The target was an SPX domain-containing protein from Blastocystis.

Target sequence: MKFGKVIRKAVLVCPNDWQDYWMDYKNFKSIIADIEKEKKEKEEKEAGPAKEESENKESIDITSLENEKLFFRELTKSVLMVDNFFKKIQMQYILEVKDLIEEVKKIDSCPREKVEETIESLLERCRVIHGKLLLLEMYAHVNYCGFTKITKKHDRMTGYVTQKKYIQKKVNVTSFSTFKLIRNSVRIVEDQYIVLSKCLSHMKVPPINRSEDVKEVNQSLNEIDKKAEMGL

Starting minibinder: MDERNDELRRLLKEVKRELRRRGRSTGNPEKAEKIVELIELFLEEPSSNRGDEETTEIIFRLLRYLLFWLRIEAERRR

A model of the two together, with the target as the first chain:
Amino acid sequence: MKFGKVIRKAVLVCPNDWQDYWMDYKNFKSIIADIEKEKKEKEEKEAGPAKEESENKESIDITSLENEKLFFRELTKSVLMVDNFFKKIQMQYILEVKDLIEEVKKIDSCPREKVEETIESLLERCRVIHGKLLLLEMYAHVNYCGFTKITKKHDRMTGYVTQKKYIQKKVNVTSFSTFKLIRNSVRIVEDQYIVLSKCLSHMKVPPINRSEDVKEVNQSLNEIDKKAEMGL
Amino acid sequence: MDERNDELRRLLKEVKRELRRRGRSTGNPEKAEKIVELIELFLEEPSSNRGDEETTEIIFRLLRYLLFWLRIEAERRR
């Protein structure tokens, strides 16, 4: 399978202004090829007199190769780039969810003639941010898979086992490697949509339980505030 | 693995059926179709080293969110 094809499709699905913030899978494959070339050149140099056999291939210190150093330096830069961009977009979308919830609270103050229009506008905002959150989760997942696959390819091609330790120490500590805050935000938006849909339906019948719908919205807002304080 | 893949493929068929049934009534059907294509590419790709379980769970979550989104779009049009 061609993981580069997965990334290219994901780039096209996500917003255009995200296009520069994806891990560059093709470039990392190229650096791995350069590691192999450098390793082969050193093995030929050390095997000049035909004295040593294949056992000495395992004695080559991969960590001394310049392209091996380059690979992990660039990979760590890419992990940081993805994490920084993810945190930025996640915070932006969390603020959009909080703004949405603040506007929902104002429905009780809305002029009677504008209530239906206001609810329909808020339902549209729910739809939009729900799609944004879905794409952000996909962005995080595809980049995470890119890092696991490229470190796997590195280990296979070089014979040096680095993937598990690198992912654990460098990738699994990032915000984009966890989905709890995104998943909670999605649930909150879905709950808001359901509440607003109930409110709109009740406008065709005498209003009942509008205060209960407001209570559900207020509970959701409190949950968002708590999660923002926790830095999740 | 066969059981998990069968469940994923069944859920994906449900999403595709909802897309066809809704037609152009959704607000963003082109994006939904592209997400389905991406999920299909994922199903062809061997699982990531995060563990087959985590990759499968994320695909399930994306499919469930997409179904909810499609139903949200349909209700908005009423």
């Amino acid at each position: 399978m061609k993981f580069g094809k997965v990334i290219r499709k994901a780039v096209l699905v996500c917003p255009n202004d995200w296009q520069d913030y994806w891990m560059d899978y093709k470039n990392f494959k190229s650096i791995i090829a350069d590691i192999e070339k450098e390793k082969k050149e050193k093995e030929e140099k050390e095997a000049g007199p035909a004295k040593e056999e294949s056992e000495n291939k395992e004695s080559i210190d991969i960590t001394s190769l310049e392209n091996e150093k380059l690979f992990f330096r660039e990979l760590t830069k890419s992990v940081l780039m993805v994490d920084n961009f993810f945190k930025k977009i996640q915070m932006q979308y969390i603020l959009e969810v909080k703004d949405l919830i603040e506007e929902v609270k104002k429905i009780d103050s809305c002029p009677r003639e504008k209530v239906e229009e206001t609810i329909e506008s808020l339902l549209e905002r729910c739809r939009v941010i729900h799609g944004k959150l879905l794409l952000l989760e996909m962005y995080a997942h595809v980049n995470y898979c890119g890092f696991t696959k490229i470190t796997k390819k590195h280990d296979r091609m070089t014979g040096y086992v680095t993937q598990k330790k690198y992912i654990q120490k460098k990738v699994n500590v990032t915000s984009f490697s966890t989905f709890k805050l995104i998943r909670n935000s999605v649930r909150i938006v879905e709950d808001q949509y359901i509440v607003l849909s109930k409110c709109l339906s009740h406008m065709k019948v005498p209003p009942i339980n509008r205060s209960e719908d407001v209570k559900e919205v207020n509970q959701s807002l409190n949950e968002i505030d708590k999660k923002a304080e926790m830095g999740l | 693995m066969d059981e998990r893949n069968d469940e994923l493929r069944r859920l994906l068929k449900e999403v595709k059926r909802e897309l066809r049934r809704r037609g152009r009534s959704t607000g963003n059907p082109e994006k939904a179709e592209k997400i389905v294509e991406l999920i299909e590419l994922f199903l062809e790709e061997p699982s990531s080293n995060r563990g087959d379980e985590e990759t499968t769970e994320i695909i399930f979550r994306l499919l469930r969110y997409l179904l909810f989104w499609l139903r949200i779009e349909a209700e908005r049009r009423r």

All structures were computed rather than measured, so every effect on binding is a prediction.

The first candidate combined F42W with L62P and ranked far worse than the starting design. Binder F42 had rested against target V6, H141 and V142, and binder L62 against target L134, but no reliable complex emerged after the mutations. Proline probably disrupted the binder's third helix, although the bulkier tryptophan may also have fitted poorly.

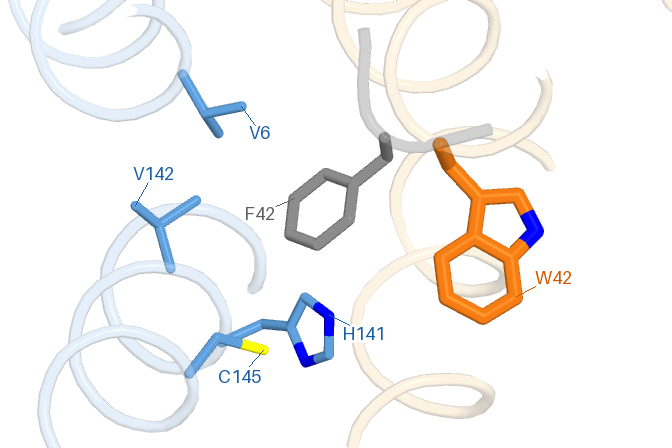
F42W overlaid on the earlier pose, with the old side chain gray, the new one orange and target V6, H141, V142 and C145 blue. Only one of the repeated predictions is pictured each time, with dashes for its possible hydrogen bonds; the text goes by what most predictions agree on, which may be fewer bonds.

K31R, E54D and I58L together left the ranking about the same and were not kept. Binder L58 lay against target E137, M138 and H141, whereas isoleucine had reached H141 and F179. Binder R31 only grazed target L135, on which lysine had rested, and D54 made only glancing contacts. Gains and losses may have cancelled.

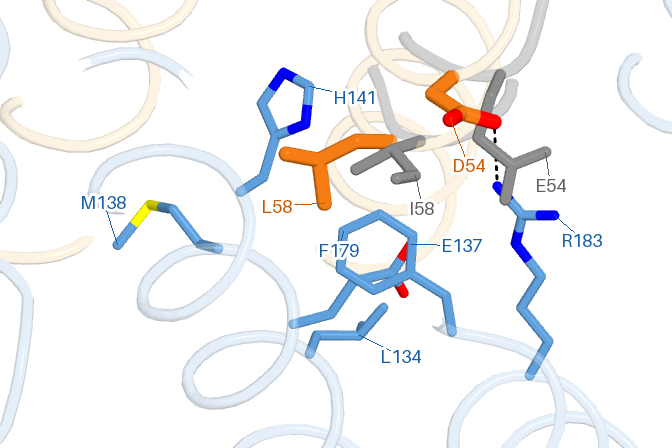
I58L and E54D near target E137, M138, H141, F179 and R183, with the old binder overlaid on the new pose.

With L38M and S47L, the design ranked better and became the parent sequence. In the second helix, M38 kept leucine's contacts with target K9, A10 and M138 and exchanged V6 for V13, while loop residue L47 had no steady partner. The binder shifted, and its E54 formed a salt bridge with target R183. Flexible methionine may have suited this largely nonpolar patch, but its effect was not isolated.

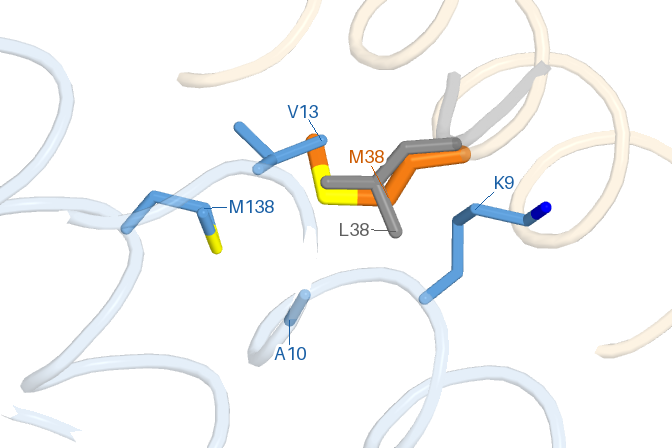
L38M among target K9, A10, V13 and M138, with the old binder overlaid on the new pose.

A candidate carrying E54M and W69L ranked far worse than this parent. Binder M54 traded the salt bridge to target R183 for contact with Y144 and F179, and the smaller L69 kept target R127 but lost Y193. Binder E57 took over the bridge in a shifted pose, apparently without making up the difference.

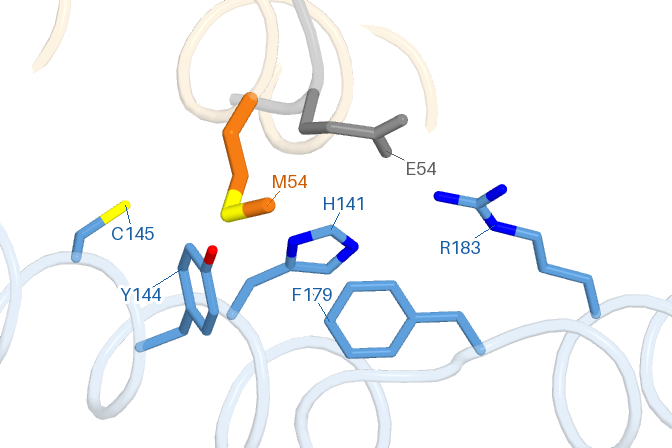
E54M beside target H141, Y144, F179 and R183.

G51E and R61K ranked better, and both entered the parent sequence. Like arginine, binder K61 touched target L134 and paired with E137 while lying near the positive R183; E51 had no steady partner. The benefit may have been indirect, since binder F42 gained contact with target H141 and binder E45 formed a hydrogen bond to the backbone of target F3.

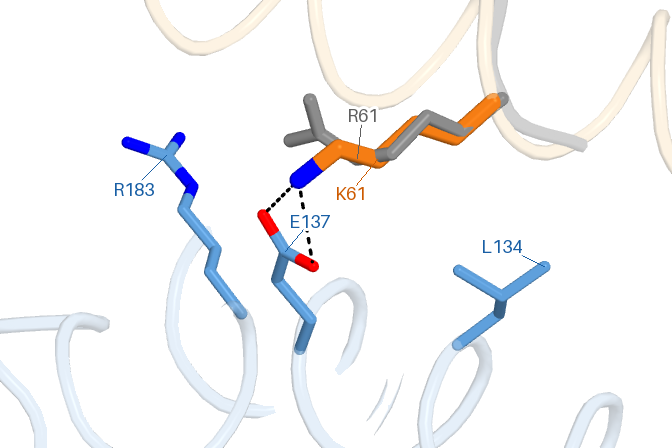
R61K beside target L134, E137 and R183.

Pairing I35A with E45G gave a candidate that ranked far worse. Binder I35 had covered target V13, while binder E45 had engaged target K2 and F3 and formed a salt bridge with K149. No dependable binding mode remained, plausibly because the shortened side chains gave up both nonpolar contact and a charged anchor.

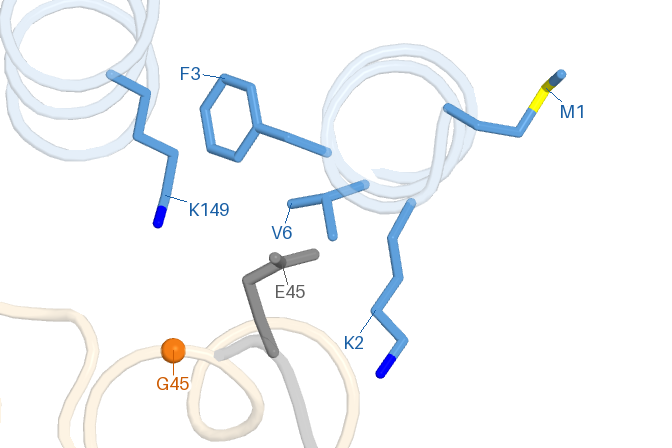
E45G near target K2, F3, V6 and K149.

I35V with E57I also ranked far worse. The binder could not be placed with confidence, although its E57 had only brushed target R183. Valine may have been too short to cover target V13, or the branched isoleucine may have been unfavorable in the third helix.

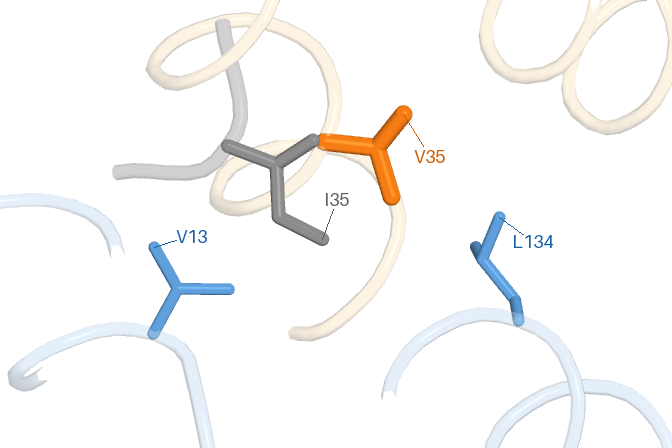
I35V near target V13 and L134.

The combination of K34M, E44K and R50Y ranked far worse than the parent sequence. Binder K34 had merely skimmed target L12 and V13, E44 had skimmed target K2, and R50 had no lasting contact. These slight interactions did not explain why the model found no convincing complex.

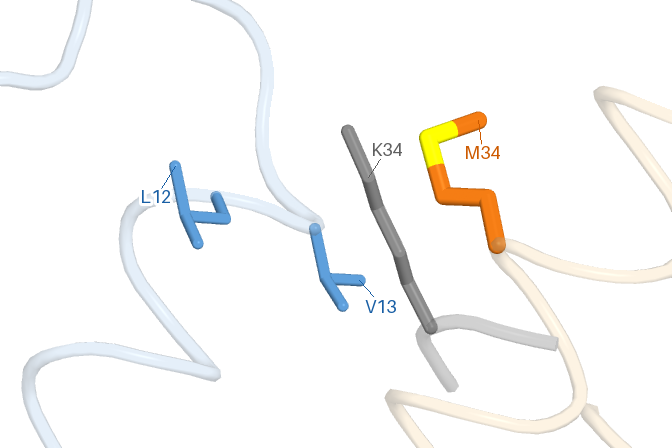
K34M overlaid on the earlier pose beside target L12 and V13.

When I35V was paired with W69Y, the design ranked far worse. Binder W69 had lain against target R127 and Y193, and the candidate had no reliable placement. Every candidate that shortened binder I35 had fared badly, suggesting that its reach toward target V13 mattered, though each carried another mutation.

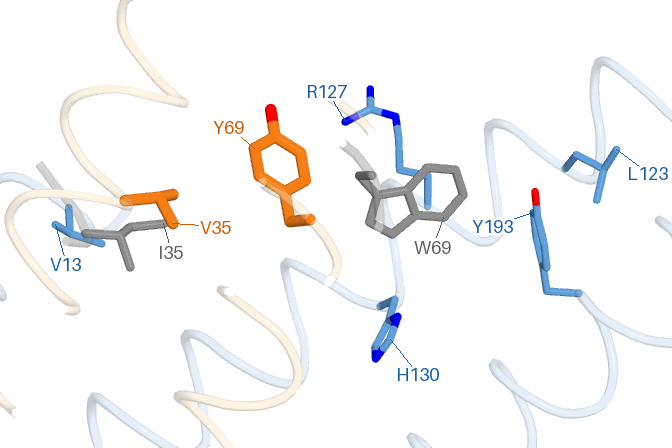
W69Y and I35V overlaid on the earlier pose, with target V13, R127, H130 and Y193.

M38L with L47P ranked far worse. The restored leucine touched target V6 again, but the binder shifted, separating its F42 from target H141 and its E45 from target F3. Either leucine's shape or proline's constraint on the loop could have caused the movement.

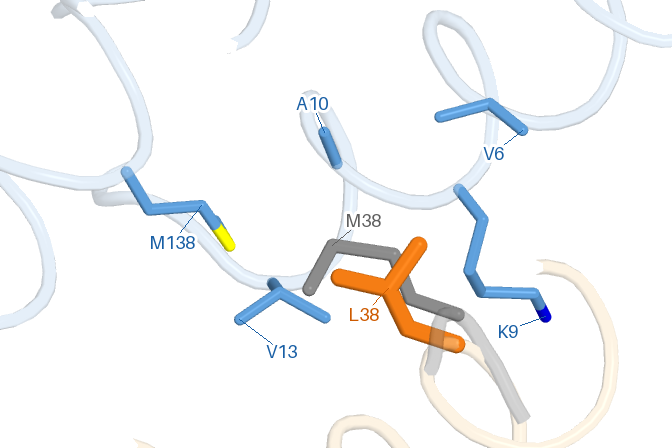
M38L among target V6, K9, A10, V13 and M138.

Introducing K61A and W69M made the design rank far worse. Alanine could neither pair with target E137 nor offer lysine's long stem to target L134, and methionine replaced the ring that had met target R127 and Y193. With no trustworthy complex to inspect, the lost salt bridge was only a plausible cause.

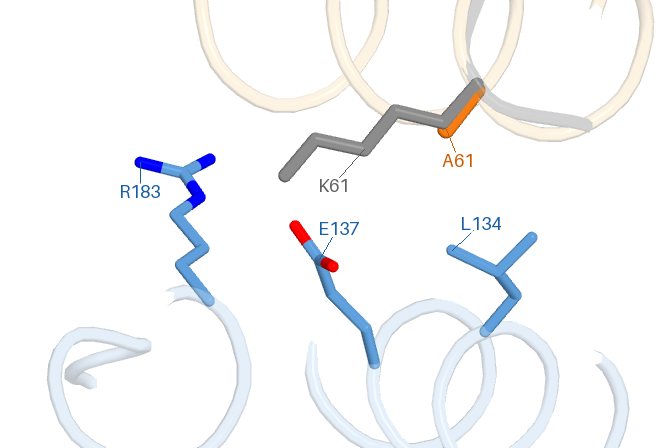
K61A overlaid on the earlier pose beside target L134, E137 and R183.

The candidate with E44L and R50M ranked far worse. Binder E44 and R50 had hardly engaged the target, so contacts again did not account for the lack of a well-defined complex. Their charges may instead have supported the binder's own structure around the loop.

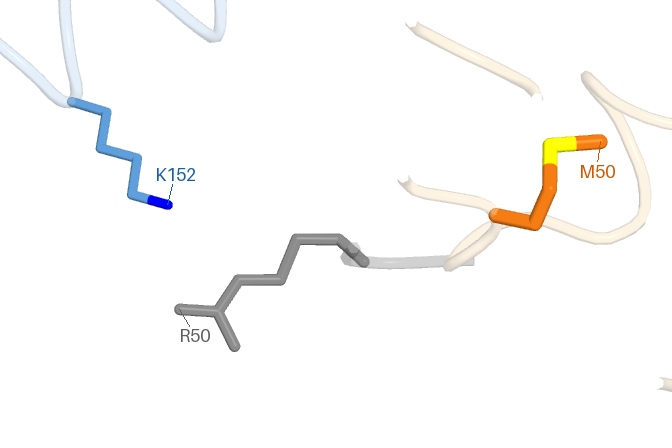
R50M overlaid on the earlier pose near target K152.

M38V and E57S together ranked far worse. Binder V38 left target K9, A10 and M138 for L12 and V13. Although S57 gained a hydrogen bond to target H141, the shifted binder lost those from its E45 to target F3 and from its T55 backbone to H141. Short, branched valine was probably a poor substitute for methionine.

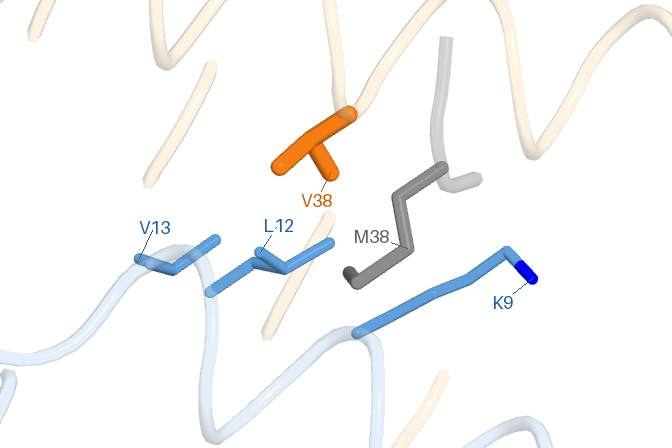
M38V near target K9, L12 and V13, with the old binder overlaid on the new pose.

I58L, W69M and I72L together ranked better and were carried into the parent sequence. Binder L58 kept target E137, M138 and H141 while releasing F179. Binder M69 lost target Y193 but stayed against R127, where binder L72 and F68 joined it. Nonpolar side chains gathering along that arginine's stem may have helped, though no mutation could be credited alone. The result also pointed to K61A as the likelier problem in its earlier pairing with W69M.

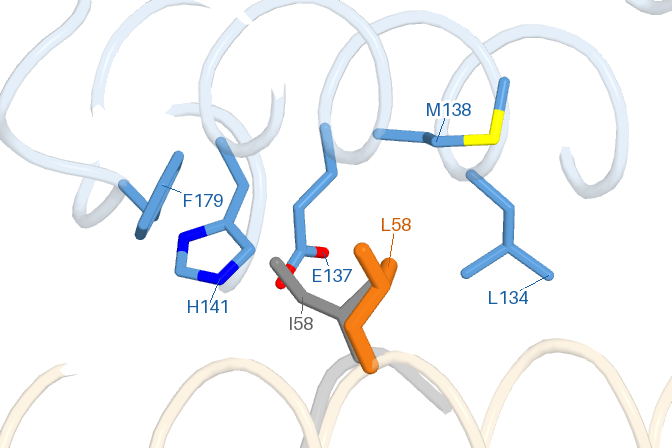
I58L among target L134, E137, M138, H141 and F179.

With P29R and K31R, the ranking was essentially unchanged, and the parent sequence stood. Binder position 29 had no steady target contact with either side chain. Binder R31 gave up lysine's hydrogen bond to the backbone of target V13 and only brushed V13 and L135, suggesting that this bond contributed little.

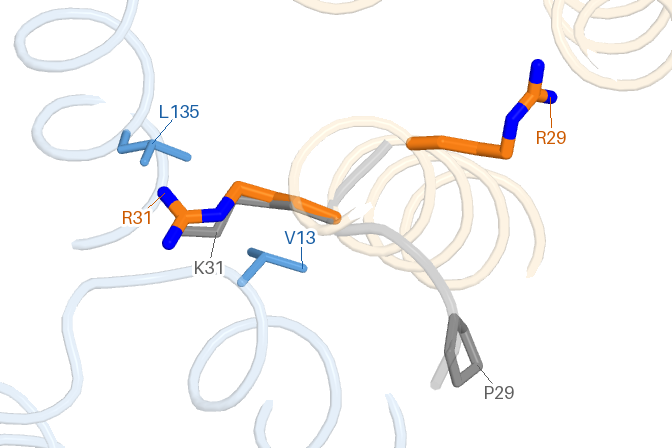
K31R and P29R, with target V13 and L135.

E54D combined with Y65H ranked worse. The shorter binder D54 lost the salt bridge to target R183. Binder H65 still met target H130 and L134 but lacked tyrosine's contact with G131 and its hydrogen bond to the R127 backbone. Reduced reach was a likely cause, perhaps mainly at position 65, since an earlier candidate had tolerated E54D before that bridge formed.

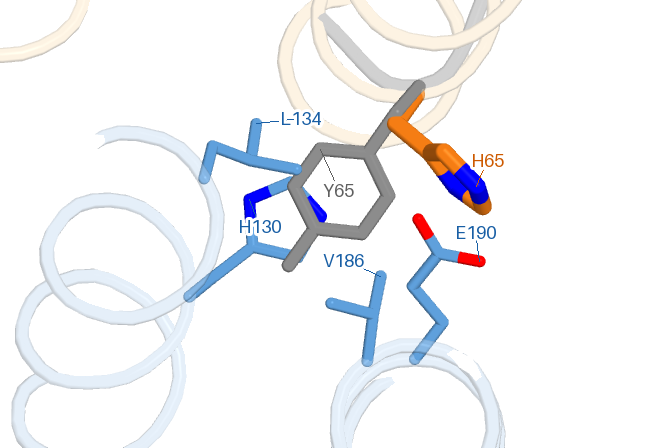
Y65H near target H130, L134, V186 and E190, with the old binder overlaid on the new pose.

A candidate bearing E57S and K61P ranked far worse. In the parent sequence, E57 and K61 had formed salt bridges with target R183 and E137, respectively. Removing both charges and placing proline within a helix probably explained why no credible complex was found.

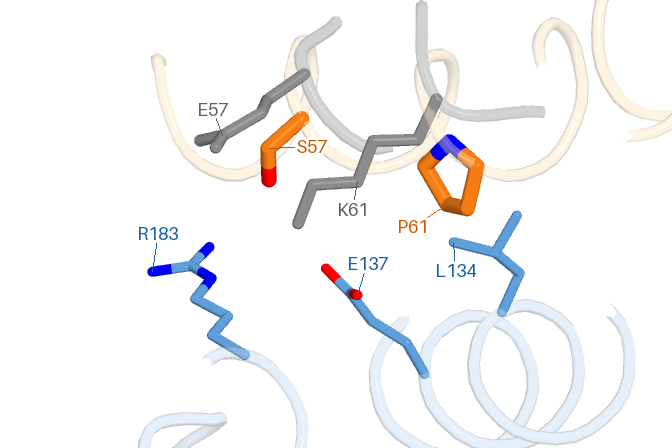
K61P and E57S overlaid on the earlier pose beside target L134, E137 and R183.

T55S, F68K and L72D ranked worse. Binder S55 preserved threonine's hydrogen bonding to target H141, and D72 gained a salt bridge to target R127 and a hydrogen bond to Y193. However, binder K68 and M69 no longer lay against R127, suggesting that the new polar contacts did not replace its nonpolar covering.

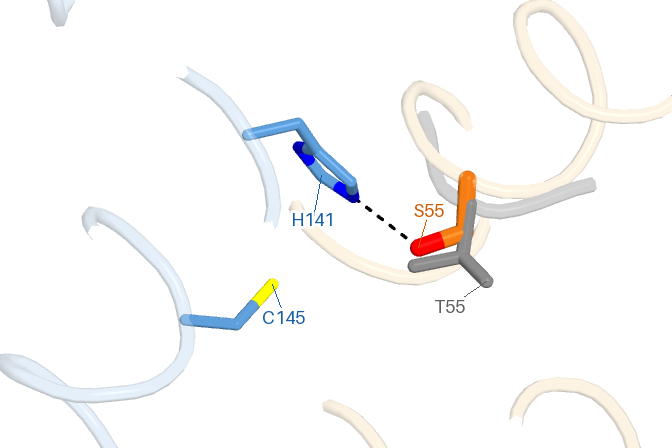
T55S beside target H141 and C145.

The best design carried L38M, S47L, G51E, I58L, R61K, W69M and I72L. It ranked far better than the start, and its interface was predicted with confidence.

Final sequence: MDERNDELRRLLKEVKRELRRRGRSTGNPEKAEKIVEMIELFLEEPLSNREDEETTELIFKLLRYLLFMLRLEAERRR

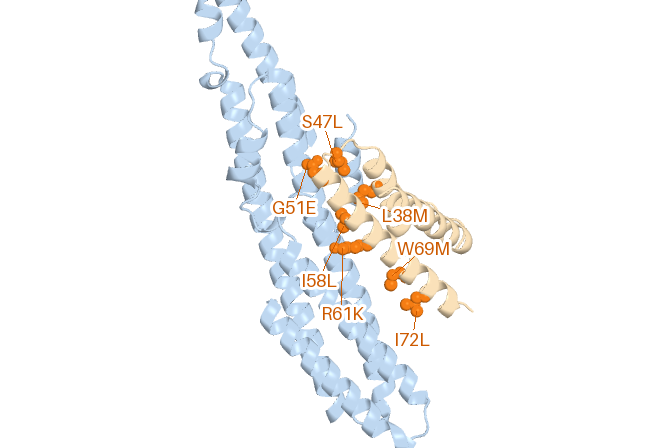
The final complex, with the target pale blue, the binder pale orange and side chains that differ from the start as orange spheres.

On the binder's second helix, the predictions favored sizeable nonpolar side chains: I35 against target V13, flexible M38 against target K9, A10 and M138, and aromatic F42 against target F3, V6, H141 and V142. On the third helix, they favored L58 beside target M138 and H141, Y65 reaching the backbone of target R127, and nonpolar F68, M69 and L72 around that arginine. Long charged side chains completed the modelled interface, with binder E45 pairing with target K149, binder E54 and E57 with target R183, and binder K61 with target E137.

The predictions disfavored candidates with proline in the third helix, shorter side chains at binder positions 35, 38, 45 or 65, no positive charge at 61, added charges at 68 and 72, or replacement of both E44 and R50. Because mutations always came in combination, each preference for a single position remained an inference.